An arginine, flexible and positively charged, stands in a loop beside a tryptophan at the site addressed here, next to a helical stretch rich in hydrophobic side chains. The target is a methyltransferase type 11 domain-containing protein from the Microgenomates group, and the binder is a 65-residue minibinder. Every structure and binding outcome here is computed from modelled complexes, not measured.

Target sequence: MALANITSVYRARLITSIYNKWIKGGEYVLDVGCGTGIVGYELQKNIKIKVHGCDIDKYLIVPIPFTKMNQVDKLPFENNTFNMVMFSDVLHHVEYENQEKLIMESLRVAKVVLLFELRPTPIGKLFDYLINKIHNPRMSIPFTYRTESEWKILFKKMRLKWEIEDVPTPRWYPFSHVAFKLTKKLVKF

Starting binder: DDDDDDDDDDDEEREELRKLVEEAMKAAYEVIKEELSDGDPDNDVDIAFYVLVFIVAIALLYRLQ

The predicted pose of the binder on its target:
Amino acid sequence: MALANITSVYRARLITSIYNKWIKGGEYVLDVGCGTGIVGYELQKNIKIKVHGCDIDKYLIVPIPFTKMNQVDKLPFENNTFNMVMFSDVLHHVEYENQEKLIMESLRVAKVVLLFELRPTPIGKLFDYLINKIHNPRMSIPFTYRTESEWKILFKKMRLKWEIEDVPTPRWYPFSHVAFKLTKKLVKF
Amino acid sequence: DDDDDDDDDDDEEREELRKLVEEAMKAAYEVIKEELSDGDPDNDVDIAFYVLVFIVAIALLYRLQ
Repeated sequence: MALANITSVYRARLITSIYNKWIKGGEYVLDVGCGTGIVGYELQKNIKIKVHGCDIDKYLIVPIPFTKMNQVDKLPFENNTFNMVMFSDVLHHVEYENQEKLIMESLRVAKVVLLFELRPTPIGKLFDYLINKIHNPRMSIPFTYRTESEWKILFKKMRLKWEIEDVPTPRWYPFSHVAFKLTKKLVKF
Repeated sequence: DDDDDDDDDDDEEREELRKLVEEAMKAAYEVIKEELSDGDPDNDVDIAFYVLVFIVAIALLYRLQ
């Protein structure tokens, strides 16, 4: 528990350094798969955004607004409720077919999706597995990784535009991340 | 409708974990080699981390036999 909290704060610092390029301040942002809420809570402080968390169950340990998801592939919000949706290390624990559905749902409730995702390096995958096994020893959760190229293939299939940023980390940090900003392609005329 | 399939799922998960641990061990070894050939003493923390990963991976492979 304490280890997961420490890594979430460090992750929030990494995310802050990248998302400052894409977030101006004042945006209403949905944090899908918010977990403990630490990432979203830290981003509220660092970037001056308003975060609303959602997840299939409530695991929050910080004071952010929360809505429970009743289905893994649907968001219980009206069209265009948020300025942005963010996924922070979530989609690699969502079945592949639901990853696409959830990104499309996110583009219904907002115009921009921010994706902070694990590159599937062997050491990163091992740490991801071990951390989740400690927290969920009885439950099987998916480990559904995509490489940077596989993400781009999916976004092209979905007719999305993307911007991409590498996430620099010390070599002793076990996780390597990539960040994407996703929008729908504009229809010419 | 047959509940006996649980054993097959455990074996597949165990094999997938073994493969992942082997891949992680190899990746750690390659980083250790690269950092040692560089000779930069500022790399000592990095080397120590990856040596730890290597040792943990060996222990996991032993338990997964």

Residues numbered above 100 belong to the target, and the rest to the binder. Each variant is built on the best design so far, the incumbent, and compared with it.

Asp8 lies in the binder's acidic opening loop, with no lasting hold on the target. Is D8G a favourable change for binding?

Prediction: Neutral, neither favourable nor harmful. Glycine makes no contact either, which probably explains the indifference. The incumbent stays.

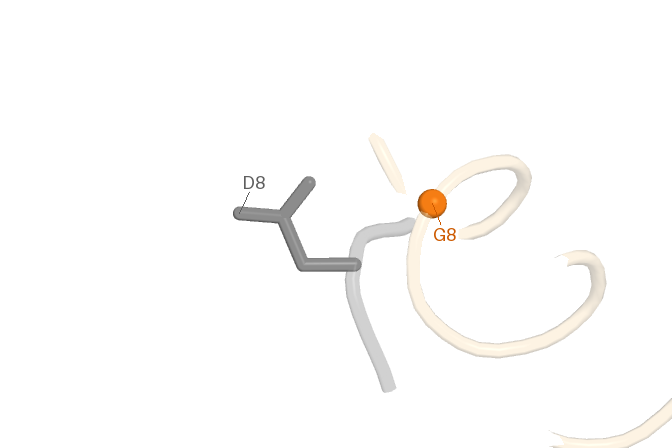
D8G, with no target residue near enough to draw; close-ups show old side chains in gray, new ones in orange and target residues in blue. In every panel, a dashed line is a polar contact in that particular model; only those that persist from model to model count as bonds in the text.

Ala27, in the first helix, rests on Ile123. In the second helix, Asp46 grazes Arg171 and Trp172, while Tyr50 packs against Ile123 and Arg171 and hydrogen-bonds to the arginine's backbone. Are A27G, D46E and Y50F together bad news for binding?

Prediction: Yes, binding suffers, and no reliable complex emerges. Glycine gives up a packing methyl group and phenylalanine lacks the hydroxyl, but neither loss can be separated from the longer acid at 46. The variant is dropped.

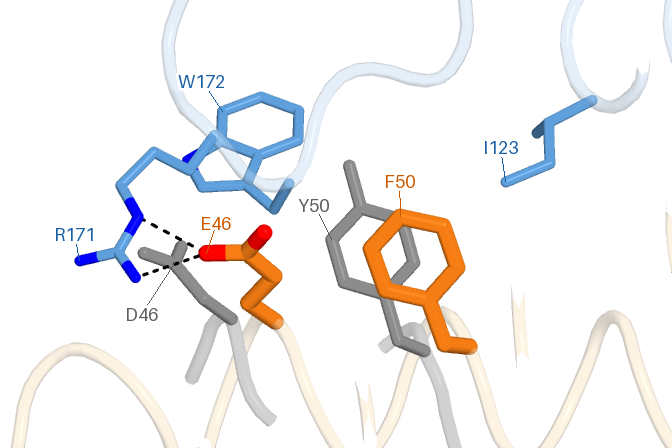
Y50F and D46E beside target Ile123, Arg171 and Trp172.

Glu13, in the first helix, brushes Tyr129, and Tyr50 spans Ile123 and Arg171. Is complex formation favoured or disfavoured by E13A with Y50Q?

Prediction: Disfavoured. The binder's placement becomes uncertain, and the incumbent stands. Flexible glutamine may be a poor substitute for a ring, though E13A could also contribute.

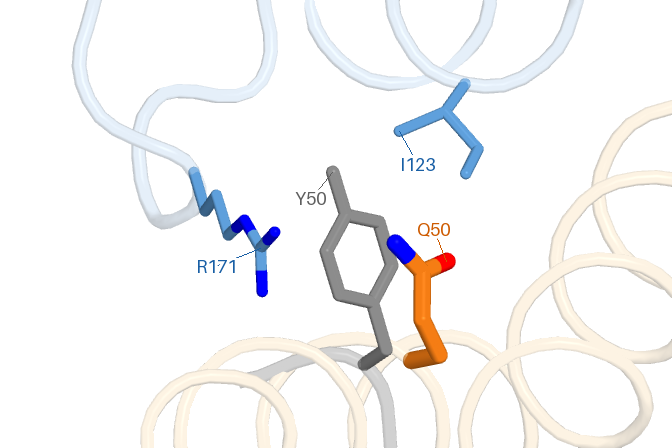
Y50Q near target Ile123 and Arg171.

Leu20 lies against Pro122, Lys125 and Leu126, Glu35 forms a salt bridge with Arg171, and Val45 leans on Trp172. If the binder carried L20F, E35D and V45A, would binding get stronger?

Prediction: No, it would weaken instead, with no dependable docking. A bulkier ring, an acid with less reach and a smaller hydrophobic group could each spoil the fit. None is kept.

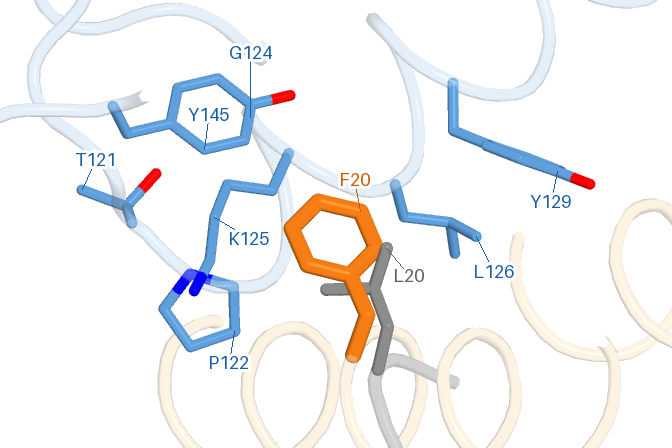
L20F, overlaid on the earlier pose, among target Pro122, Lys125, Leu126 and Tyr129.

Ala24, in the first helix, nestles among Pro122, Ile123 and Leu126, and Glu35 pairs with Arg171. Does A24F with E35Y raise, lower or preserve binding?

Prediction: It lowers it, leaving the arrangement unresolved. Phenylalanine probably crowds a space suited to alanine, and tyrosine cannot form the salt bridge. The incumbent remains.

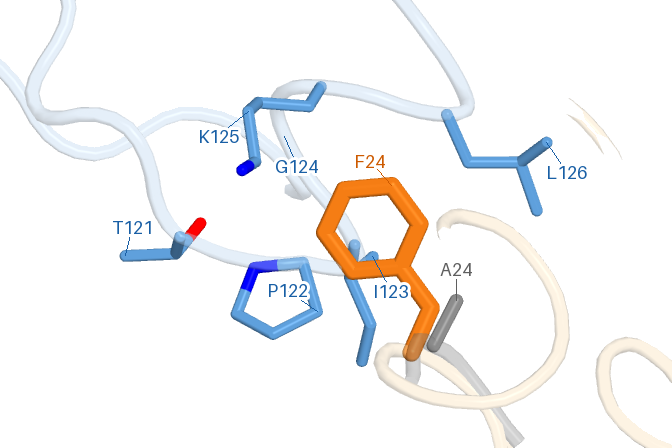
A24F, overlaid on the earlier pose, against target Pro122, Ile123 and Leu126.

Leu20 covers Pro122, Lys125 and Leu126, Ala28 only skims Ile123, and Asp46 sits at the edge of Arg171 and Trp172. Is the combination L20Y, A28Y and D46W worth making?

Prediction: Probably not; binding is expected to fall. The model cannot settle on a complex, perhaps because these large aromatics hold the helices off the target. The variant is set aside.

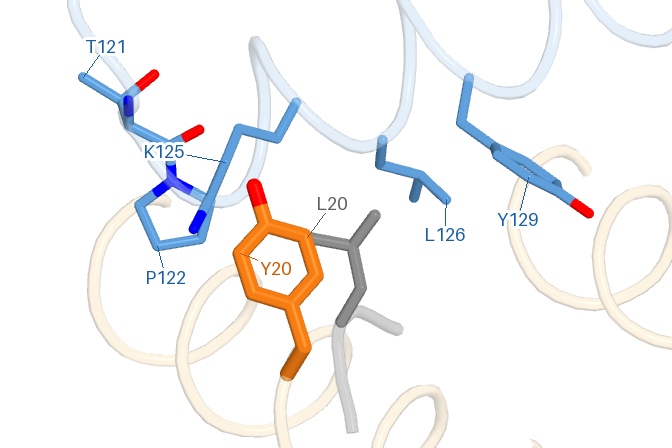
L20Y, overlaid on the earlier pose, near target Pro122, Lys125, Leu126 and Tyr129.

Phe49, in the second helix, packs against Phe127, Trp172 and Pro174. Is F49L a favourable change?

Prediction: No, unfavourable, and it is rejected. This mutation alone removes confidence in the docking. Leucine is still hydrophobic, so the cluster of target rings probably needs the broad, flat face of an aromatic partner.

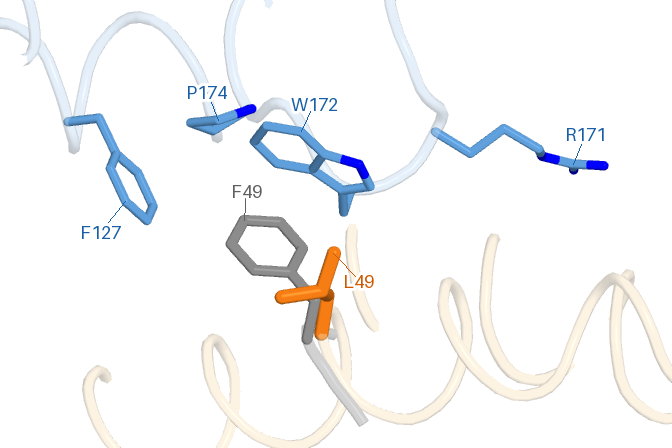
F49L beside target Phe127, Trp172 and Pro174.

Val31 lightly touches Arg171, while Lys33 and Ile58 have no consistent target contact. Are V31R, K33A and I58V bad news for binding?

Prediction: No, the news is neutral, and the incumbent holds. Arg31 brings positive charge close to Arg171, and the other new residues stay out of contact. Asp46 gains a salt bridge to Arg171 as Glu34 loses its own; packing also lapses between Leu20 and Pro122 and between Tyr50 and Arg171. The gain may offset the costs.

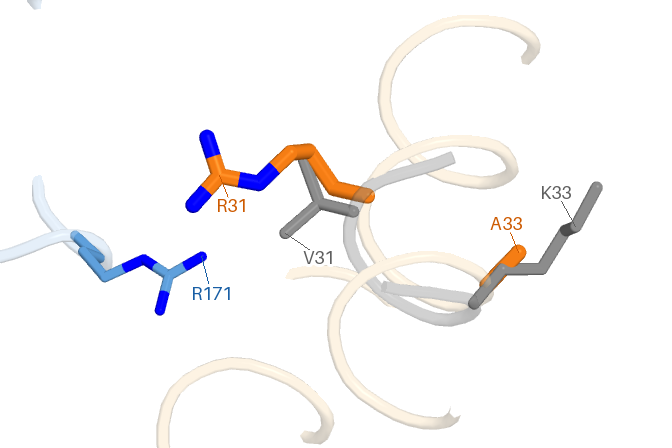
V31R and K33A, with target Arg171.

Glu13 just reaches Tyr129, and Ala24 is tucked against Pro122, Ile123 and Leu126. Is complex formation favoured or disfavoured by E13F with A24M?

Prediction: Disfavoured, with no trustworthy binding geometry, so neither is retained. As with phenylalanine, a larger residue at 24 may be too much for the space, although neither is tested alone.

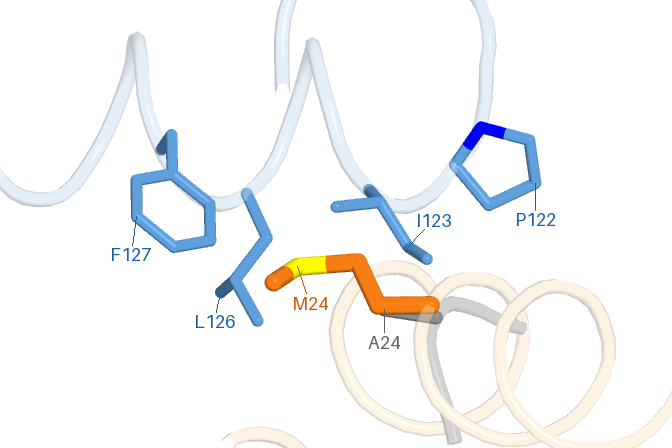
A24M, overlaid on the earlier pose, among target Pro122, Ile123, Leu126 and Phe127.

Asp6, in the opening loop, is clear of the target, and Asp46 has only glancing contact with Arg171 and Trp172. With D6L and D46S, would binding get stronger?

Prediction: Yes, it would, and this variant becomes the incumbent. Leu6 stays free, while Ser46 packs against Arg171. Asn43 gains a hydrogen bond to that arginine, and Glu34 loses its salt bridge. Small serine may let the target loop settle closer, though D6L could share the credit.

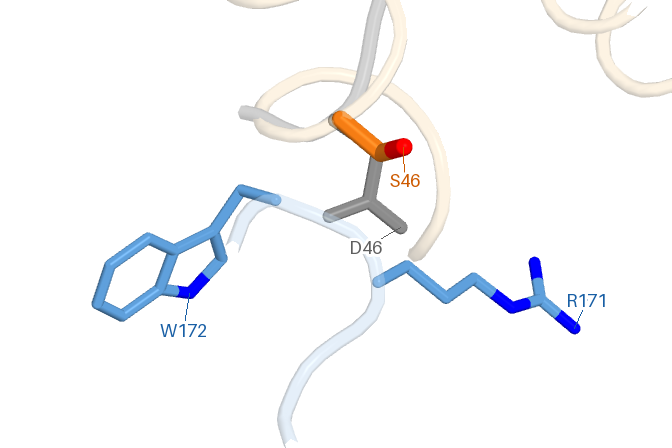
D46S beside target Arg171 and Trp172.

Asp2 and Asp5, in the opening loop, have no stable contacts, and Asp38, late in the first helix, hardly meets Arg171. Do D2F, D5F and D38E raise, lower or preserve binding?

Prediction: They raise it, and all are carried forward. Phe5 packs against Lys133 and Ile134, Glu38 forms a salt bridge with Arg171, and Phe2 remains unengaged. New hydrophobic coverage and glutamate's extra reach are both plausible reasons.

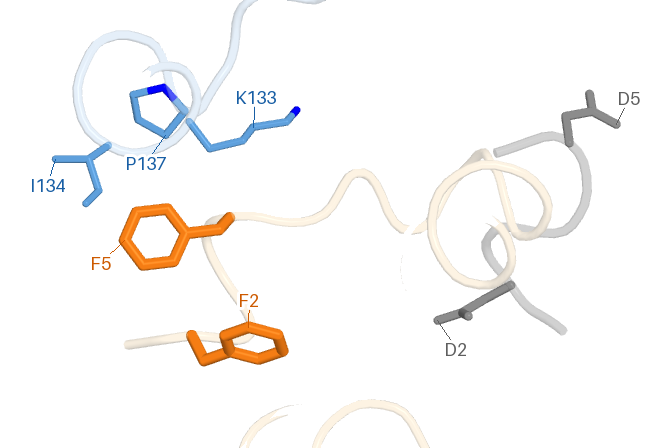
D5F and D2F, with the old binder overlaid on the new pose, near target Lys133, Ile134 and Pro137.

Ala28 is in faint contact with Ile123, and Ser46 now fits against both Arg171 and Trp172. Are A28T and S46E worth making?

Prediction: Probably not; a large fall in binding is expected, and no credible complex forms. Glutamate may be too long here despite its complementary charge, or branched threonine may disturb the first helix. The incumbent is unchanged.

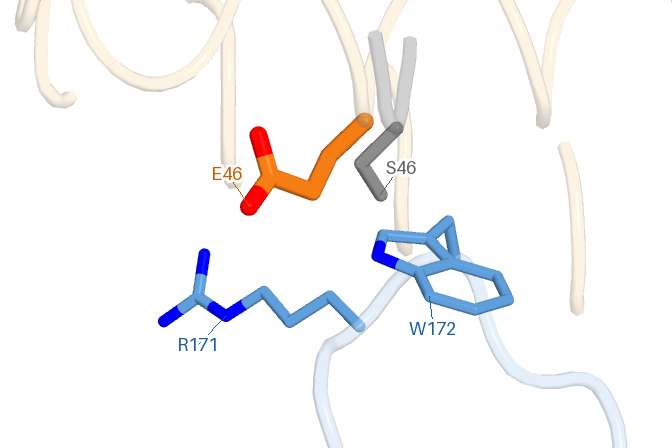
S46E beside target Arg171 and Trp172.

Val56, in the second helix, makes no steady contact with the target. Is V56L a favourable change?

Prediction: Yes, favourable, and it joins the incumbent. Leu56 just reaches Leu130. So light a contact may not explain the whole gain; leucine also suits a helix better than valine does.

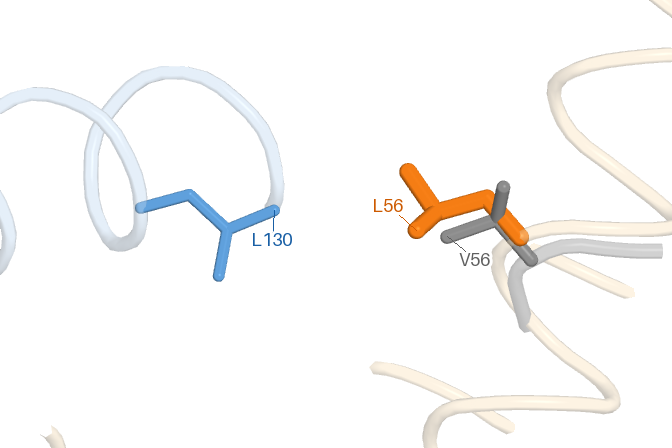
V56L near target Leu130.

Met25 and Val31, both in the first helix, have no regular target contact in the current incumbent. Are M25K and V31Q bad news for binding?

Prediction: No, good news: binding rises, and both are kept. Lys25 stays off the target, Gln31 grazes Arg171, and Val53 gains packing against Ile123. A subtle shift in how the helices sit may be responsible.

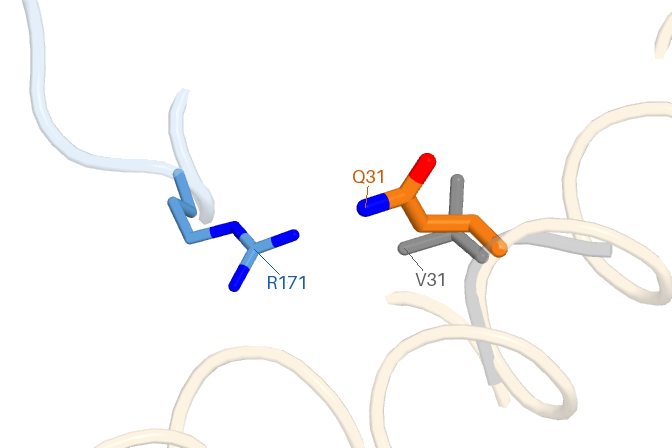
V31Q near target Arg171.

Tyr50 packs against Ile123 and hydrogen-bonds to the Arg171 backbone, while Leu52 and Tyr62, on the same helix, do not engage the target. Is complex formation favoured or disfavoured by Y50H, L52G and Y62R?

Prediction: Favoured, giving a new incumbent. His50 only brushes Ile123 and Arg171, and Gly52 and Arg62 make no contact, but Ser46 now hydrogen-bonds to the Arg171 backbone. Serine may take over tyrosine's role, though the contacts do not fully explain the gain.

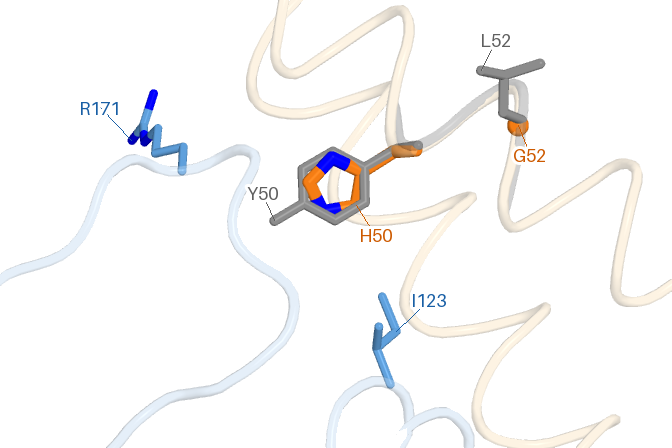
Y50H and L52G, with target Ile123 and Arg171.

Arg14, in the first helix, and Ala57, in the second, both lack persistent target contacts. With R14K and A57S, would binding get stronger?

Prediction: No, it would stay about the same, so the incumbent is retained. Lys14 remains free, Ser57 skims Leu126, and Ser46 loses its hydrogen bond to the Arg171 backbone, which suggests that this bond is not decisive alone.

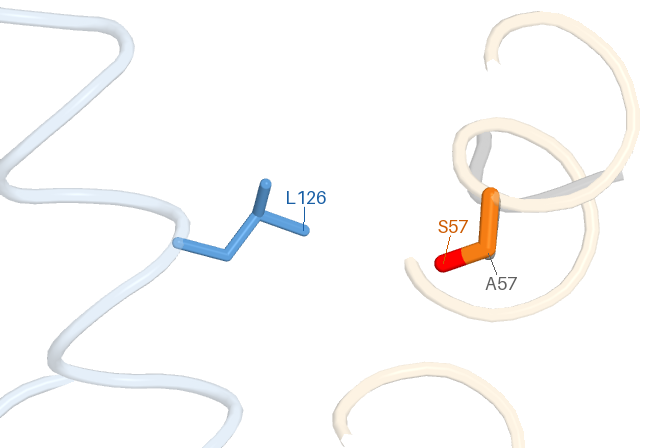
A57S near target Leu126.

The best design overall carries D2F, D5F, D6L, M25K, V31Q, D38E, D46S, Y50H, L52G, V56L and Y62R. It is predicted to bind far better than the starting binder, through a confidently modelled interface.

Final binder: DFDDFLDDDDDEEREELRKLVEEAKKAAYEQIKEELSEGDPDNDVSIAFHVGVFILAIALLRRLQ

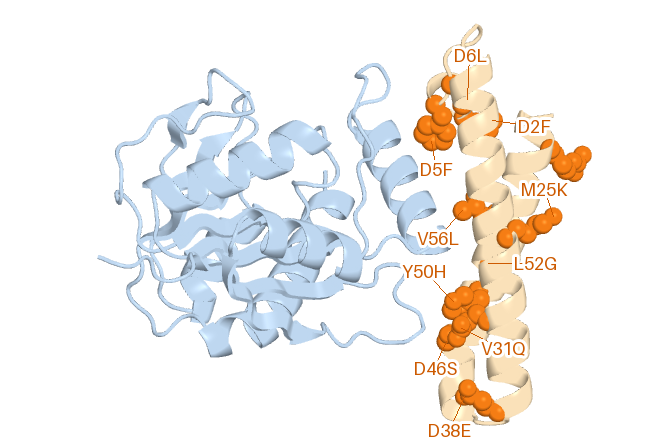
The whole final complex, with the target in pale blue, the binder in pale orange and side chains that differ from the start as orange spheres.

For this target, the predictions favour close hydrophobic packing along its helical stretch. Leu17 covers Tyr129, Leu20 lies on Lys125 and Leu126, and Glu23 and the small Ala24 and Ala27 fit along Pro122, Ile123 and Leu126. Val53 meets Ile123 and Phe127, and Val45 meets Trp172. Phe5 extends the interface to Lys133 and Ile134, while Glu13 hydrogen-bonds to Tyr129 and forms a salt bridge with Lys133. The clearest preferences, each tested alone, are phenylalanine over leucine at 49, against Phe127, Trp172 and Pro174, and leucine over valine at 56.

Around Arg171, the predictions favour long acids at 35 and 38, a hydrogen-bonding asparagine at 43 and a small serine at 46, with tyrosine dispensable at 50 in the right setting. They argue against losing the ring at 49 and, more tentatively because those mutations come in groups, against added bulk at 20, 24, 28 or 46 and against replacing Glu35.